Mutating a minibinder against a DUF971 family protein

The target was a DUF971 family protein from Candidatus Kryptonia.

Target sequence: MLCPTKIERVNDKLKFTWNDGYESVLSLKFLRDNCPCAVCSAERDESSLIKLPVSGQYEIKEINLVGNYGIQITWGDGHNTGIYDFEYLRNLKEE

Starting binder sequence: GLSEAERRKREARRVLRRAVKAYKEDPEAGRAALRQDPDAFYRIETMEDLMEVMEEAFEELGEDAEKAFSPEERSRIGSEMLFLWVNRGQ

Backbone model:
Amino acid sequence: MLCPTKIERVNDKLKFTWNDGYESVLSLKFLRDNCPCAVCSAERDESSLIKLPVSGQYEIKEINLVGNYGIQITWGDGHNTGIYDFEYLRNLKEE
Amino acid sequence: GLSEAERRKREARRVLRRAVKAYKEDPEAGRAALRQDPDAFYRIETMEDLMEVMEEAFEELGEDAEKAFSPEERSRIGSEMLFLWVNRGQ
């Protein structure tokens, strides 16, 4: 089962080292904008909505392991409803 | 090598045990104790080793630590350690 062996904050990004040797780098902004929770997912599907910035929304306040399959990130604005499973994180691509 | 990795885990367990004892008295003291030597955690090479550090530190503290902390409280302490580990170098 693919999972990270290392998760490291580098400036405004998280670097994931995976147990197959692959590395991926995702910005905090990208991770927040791609939060997998139902509300965030629905909002992405609504292309015309204007979203005002919220202080701290791109800052990590807390990280929890969820079982052996993912992480929950609590953002600085308090948002914490997304569980980023490792399969999801592995398939996320930021150019 | 492996001997260096084992030394890093032993140091991290020592710092974590001290912090857990401080958490028992006061959550702010516990958080401060974790942050007193954050390098002890950031030098752990893998997530598996970090999880082992947490498990072994609680085992070394024994029944008193298991009785003093609910699973949720232990998860909270683990979260603080994981946060420090992820944010190394920042």

Every structure and binding outcome here was predicted from a model, and none was measured.

The first mutant carried A33V, R43Q and F83Y, and predicted affinity increased, making it the current lead. Binder positions 33 and 43, in helix 2, had no lasting target contact before or after. In helix 5, Y83 lay against target I60 and K61 as phenylalanine had, keeping the ring while adding a hydroxyl. Binder R88 also gained a hydrogen bond to the target's I7 backbone and no longer sat near the positive target K6. No single mutation could be credited.

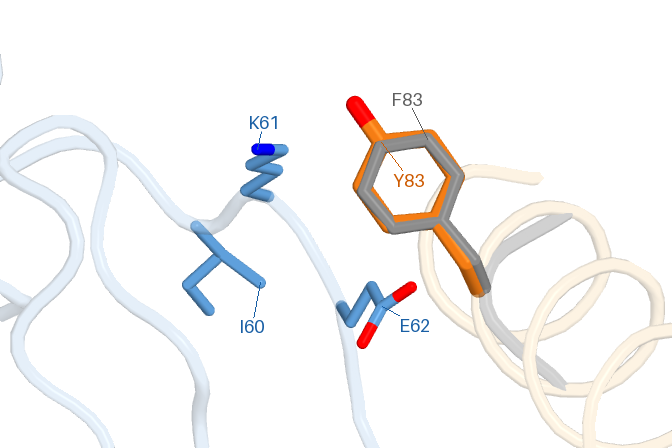
F83Y beside target I60, K61 and E62, with the old side chain gray, the new one orange and target residues blue. Here and below, any dashes link polar atoms that lie close in one sampled model; the text counts only contacts that most of the models share.

E45M with Y83D sent computed binding sharply down, and no reliable complex emerged. Binder E45, in a loop, had only grazed target T5 and K6. Aspartate at 83 replaced the ring covering target I60 and K61 with a small charged group, the likelier cause.

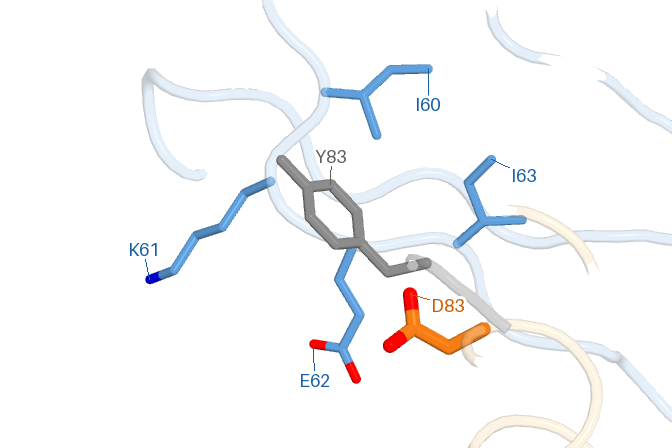
Y83D with target I60, K61, E62 and I63.

E48Q with G89N was predicted to be advantageous and became the current lead. Neither original residue had held a steady contact. Now binder Q48, in helix 3, hydrogen-bonded to the target's P4 backbone, and N89, in the binder's tail, to target E8. Amides can donate hydrogen bonds to such oxygen acceptors, which plausibly explained the gain.

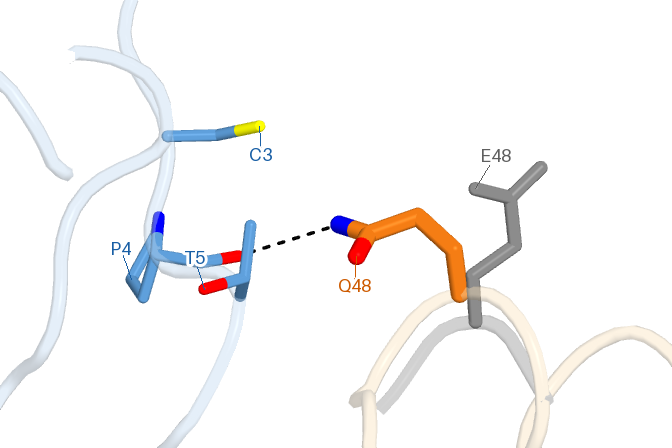
E48Q near target C3, P4 and T5.

Predicted affinity decreased greatly with R76Y and N89D, and the pair was dropped. Binder R76, in helix 5, had formed a salt bridge with target E62, which tyrosine only brushed. D89 exchanged the hydrogen bond to target E8 for a meeting of negative charges. Binder Q48 lost its hydrogen bond too.

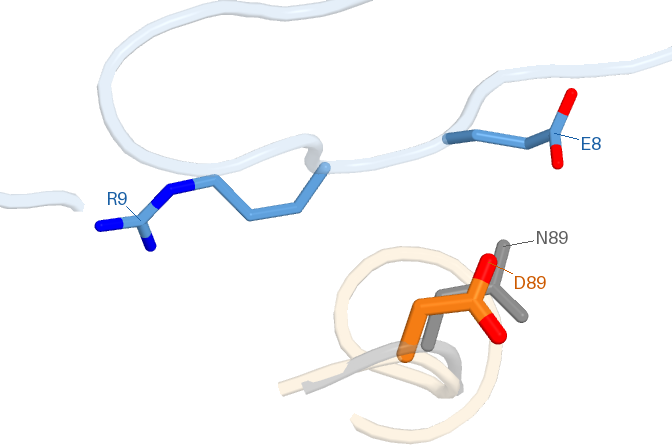
N89D beside target E8 and R9.

Pairing M47F with N89D was predicted to be damaging, so the current lead stood. Binder M47, in helix 3, had nestled against target P4, L65 and F86, with a backbone hydrogen bond to target T5. Phenylalanine kept these and added packing against target T5 and I7, but binder T46 and R88 lost some packing. D89 again faced target E8, so charge repulsion may have outweighed any benefit from the ring.

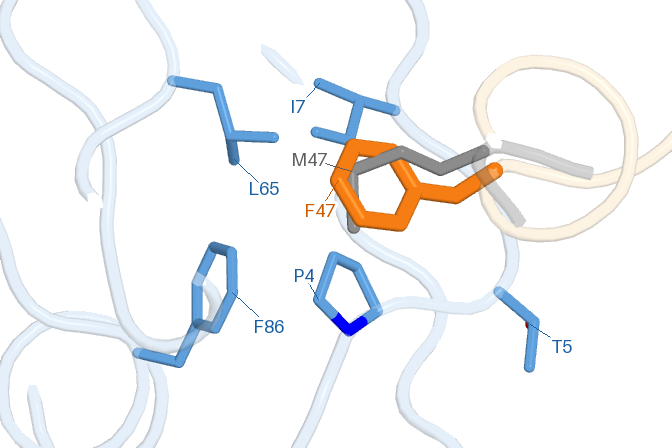
M47F among target P4, T5, I7, L65 and F86.

Computed binding went down with E45L and R76K, which were not kept. Binder L45 remained at the fringe of target T5 and K6, and K76 preserved the salt bridge to target E62. The bond from binder Q48 to target P4 disappeared, but the contacts at the mutated positions did not explain the decline.

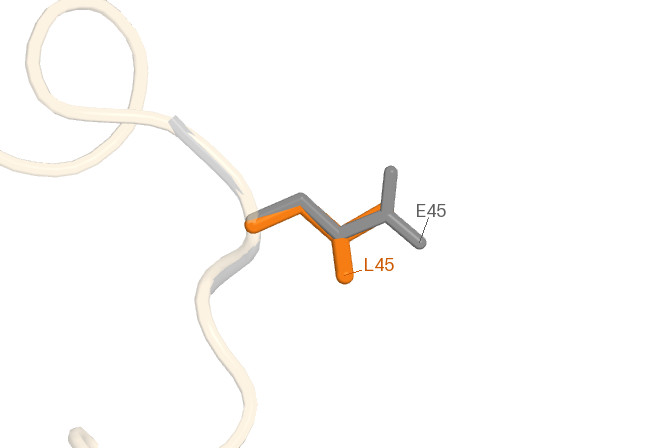
E45L, with no target residue close enough to draw.

The mutant with S79R and Y83W was set aside after predicted affinity decreased. Binder S79, in helix 5, had hydrogen-bonded to target N64 and the target's I63 backbone. Arginine traded those bonds for packing on target E62 and N64 and a salt bridge with E62. W83 kept target I60 but exchanged K61 for E62 and I63. Binder Q48, L82 and V86 each lost a contact, suggesting that the larger side chains disturbed the fit.

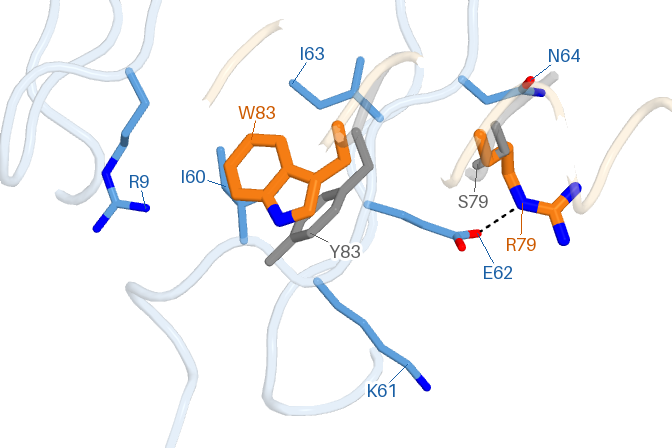
Y83W and S79R with target R9 and I60 through N64.

Y83V with Q90V was predicted to be severely damaging and gave no dependable docking arrangement. Binder Q90, the terminal residue, had rested against target R9 and hydrogen-bonded to its backbone. Valine has no polar side chain to offer there, and at 83 it probably covered target I60 and K61 less well than a ring.

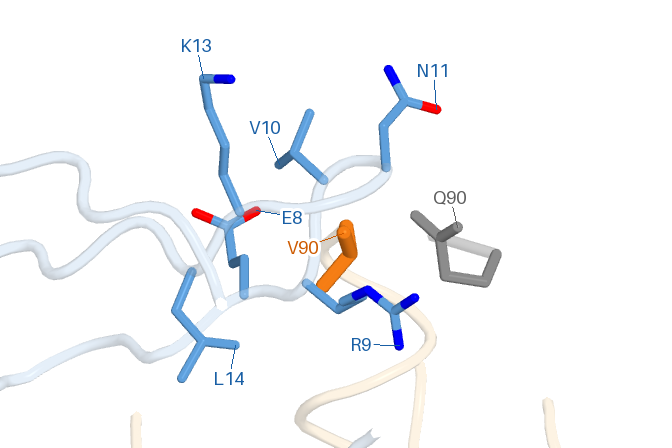
Q90V laid onto the earlier design's pose, near target E8, R9, V10 and N11.

With L82I and N87Q, both in helix 5, computed binding fell steeply and the binder's placement became uncertain. Binder L82 had fitted against target I63, N64 and L65, while N87 touched and hydrogen-bonded to target R9. Both mutations conserved chemistry, so shifted branching or extra length may have spoiled a close fit.

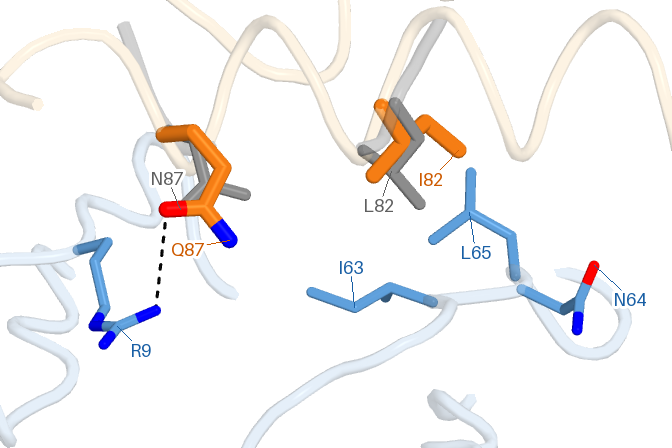
L82I and N87Q with target R9, I63, N64 and L65.

M47D and Y83L brought a large decrease in predicted affinity, without a trustworthy complex. Aspartate put a charge where binder M47 had met nonpolar target P4, L65 and F86, and burying it would probably be costly. Leucine at 83 stayed hydrophobic but lacked the flat ring that had lain on target I60 and K61.

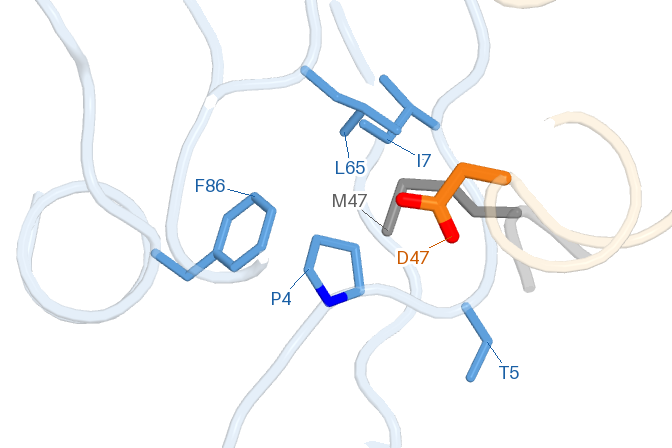
M47D laid onto the earlier design's pose, among target P4, T5, I7, L65 and F86.

For S75D with Q90F, computed binding went far down, and the model could not settle on a complex. Binder S75, in helix 5, had only skimmed target N64. Phenylalanine at 90 replaced the amide beside target R9 with a bulky nonpolar ring. Either the added charge or the altered tail could have been responsible.

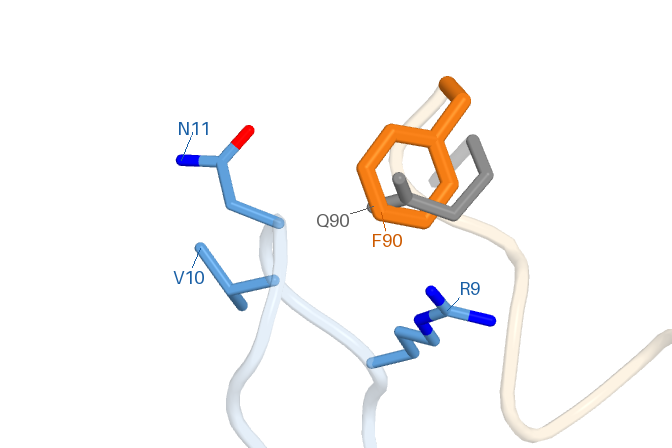
Q90F near target R9, V10 and N11.

Together, M47H, R76Q and R88H were predicted to be highly damaging, leaving no credible bound structure. Histidine brought polarity to the nonpolar site of binder M47, and glutamine removed the charge paired with target E62. Binder R88, in the tail, had packed and formed a salt bridge with target E8 while bonding to the target's I7 backbone, tasks that a shorter, mostly neutral histidine would struggle to combine.

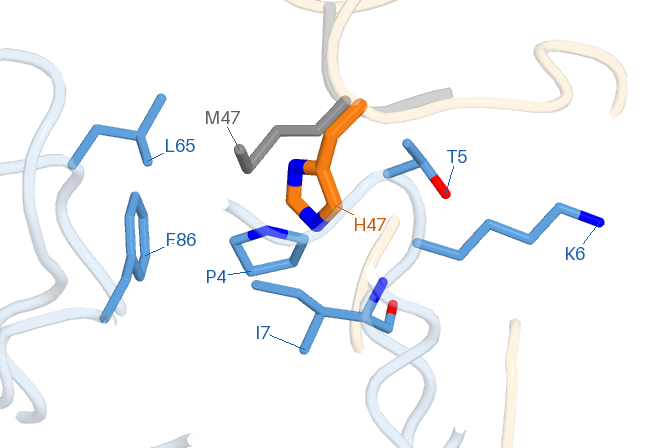
M47H laid onto the earlier design's pose, with target P4 through I7, L65 and F86.

Predicted affinity decreased sharply for E45K, L82F and Q90V, again without a reliable complex. Lysine reversed the binder's charge near target K6, phenylalanine may have crowded target I63, N64 and L65, and valine removed the amide beside target R9. Their separate effects were unresolved.

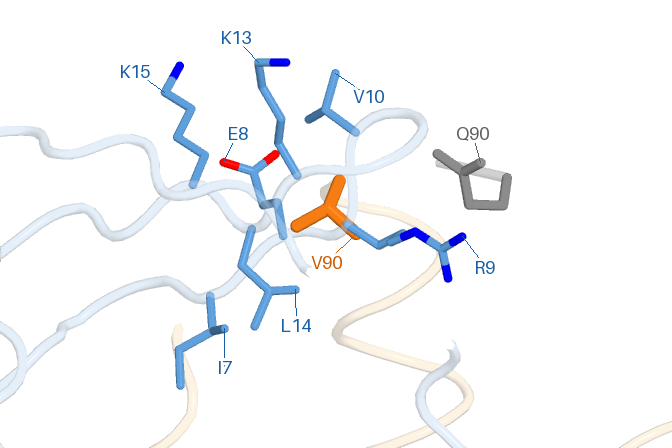
Q90V laid onto the earlier design's pose, near target I7, E8, R9 and V10.

P38K with M54F raised computed binding, and this mutant became the current lead. Neither binder position, in helices 2 and 3 respectively, contacted the target consistently before or after, so contacts did not explain the gain. Replacing a helical proline or changing the binder's own packing might have steadied its fold.

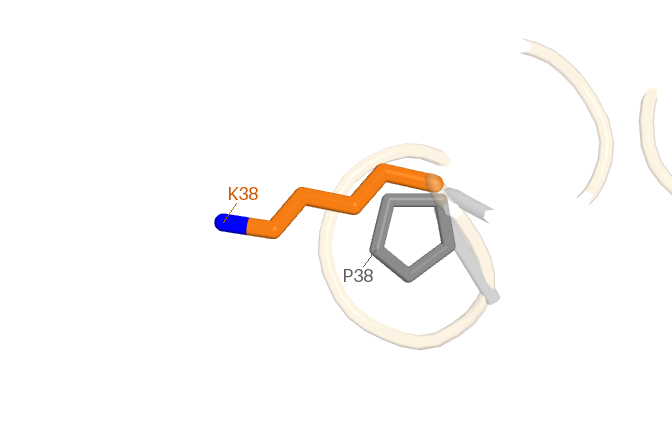
P38K, with no target residue close enough to draw.

D26S, D37E and Y42R were predicted to be tolerated, with about the same affinity, and were not carried forward. Position 26, in a binder loop, and positions 37 and 42, in helix 2, had no persistent target contact in either form. Binder L82 lost its packing with target L65 at no evident cost.

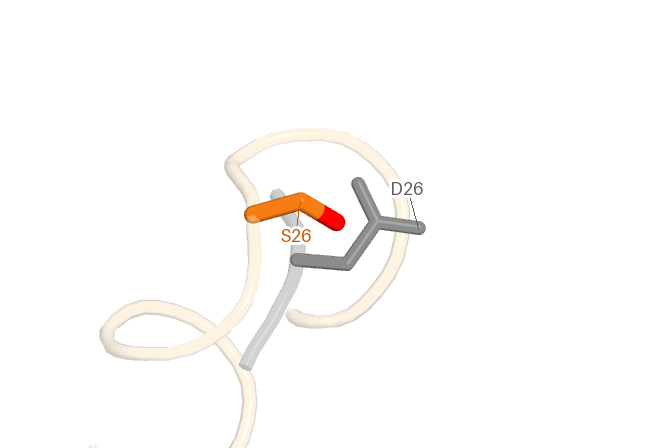
D26S, with no target residue close enough to draw.

M47Y with S79F drove computed binding far down and yielded no convincing complex. Tyrosine brought a hydroxyl to the nonpolar patch at target P4 and L65. Phenylalanine at 79 could not make serine's hydrogen bonds to target I63 and N64, and probably needed more room.

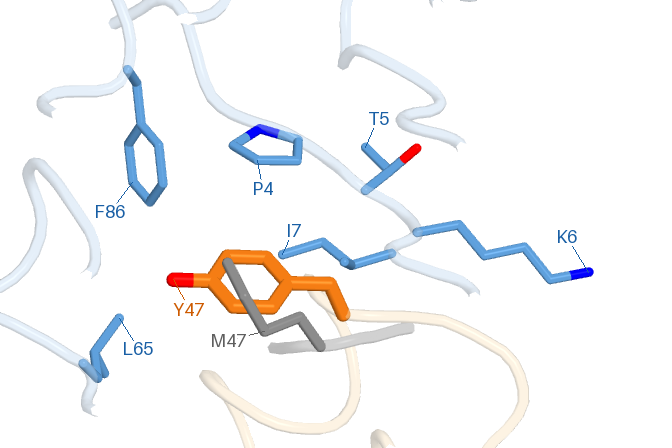
M47Y among target P4 through I7, L65 and F86.

A heavy loss of affinity was predicted for W85Y, V86A and Q90W, whose docking was unreliable. In helix 5, binder W85 had leaned on target K6, while V86 packed against target I7 and I63 and shared a backbone hydrogen bond with target R9. Smaller residues probably covered less of this surface, and tryptophan at 90 added bulk beside target R9.

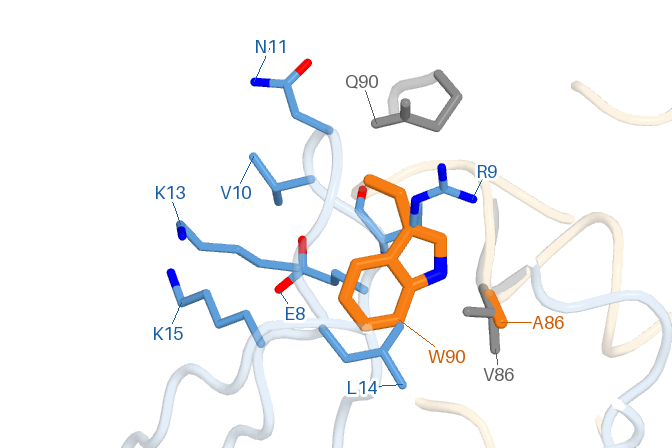
Q90W and V86A laid onto the earlier design's pose, near target E8, R9, V10 and L14.

E45K, S79Q and Y83A were predicted to be very damaging, and the binder found no well-defined position. Lysine again put positive charge near target K6. Glutamine was polar but perhaps too long to reproduce the bonds from binder S79 to target I63 and N64, and alanine removed the ring against target I60 and K61.

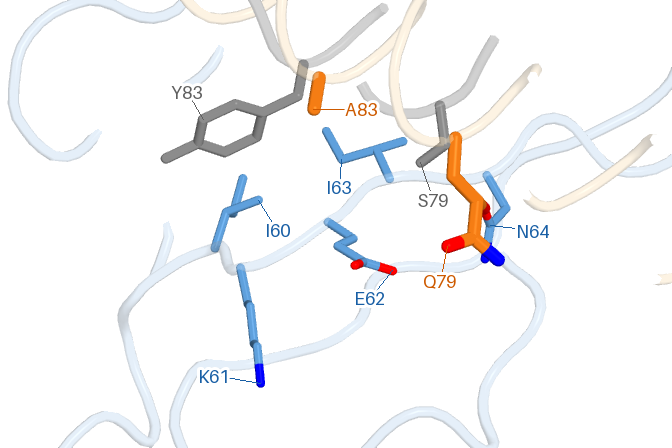
S79Q and Y83A with target I60 through N64.

The best design overall combined A33V, P38K, R43Q, E48Q, M54F, F83Y and G89N. Its predicted affinity was far above that of the start, and its interface was modelled with confidence.

Final binder sequence: GLSEAERRKREARRVLRRAVKAYKEDPEAGRAVLRQDKDAFYQIETMQDLMEVFEEAFEELGEDAEKAFSPEERSRIGSEMLYLWVNRNQ

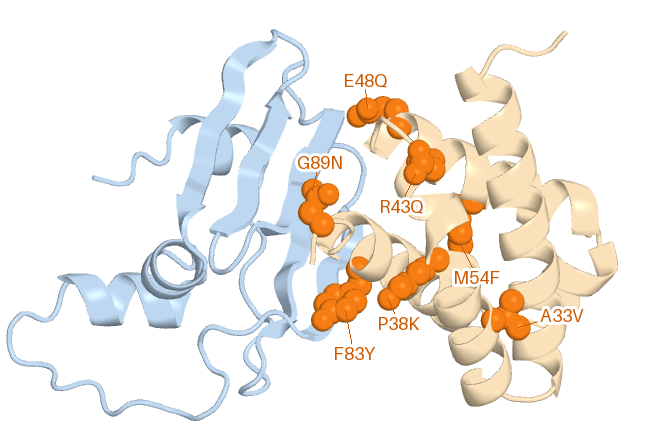
The final complex, with the target pale blue, the binder pale orange and side chains that differ from the start as orange spheres.

For this target, the predictions favor nonpolar packing bordered by well-placed polar groups. On the binder, that means methionine at 47 and 51 against target L65, leucine at 82 and valine at 86 against target I63, tryptophan at 85 on target K6, and tyrosine at 83 over target I60 and K61. The favored polar binder residues are Q48 for the target's P4 backbone, a small S79 for target I63 and N64, R76 for target E62, R88 and N89 for target E8, and N87 and Q90 for target R9.

The predictions argue against negative charge at binder position 89, polar groups at 47, larger residues at 79, loss of the ring at 83 and hydrophobic replacements at 90. Because every mutant combined mutations, these preferences remain inferences about individual positions.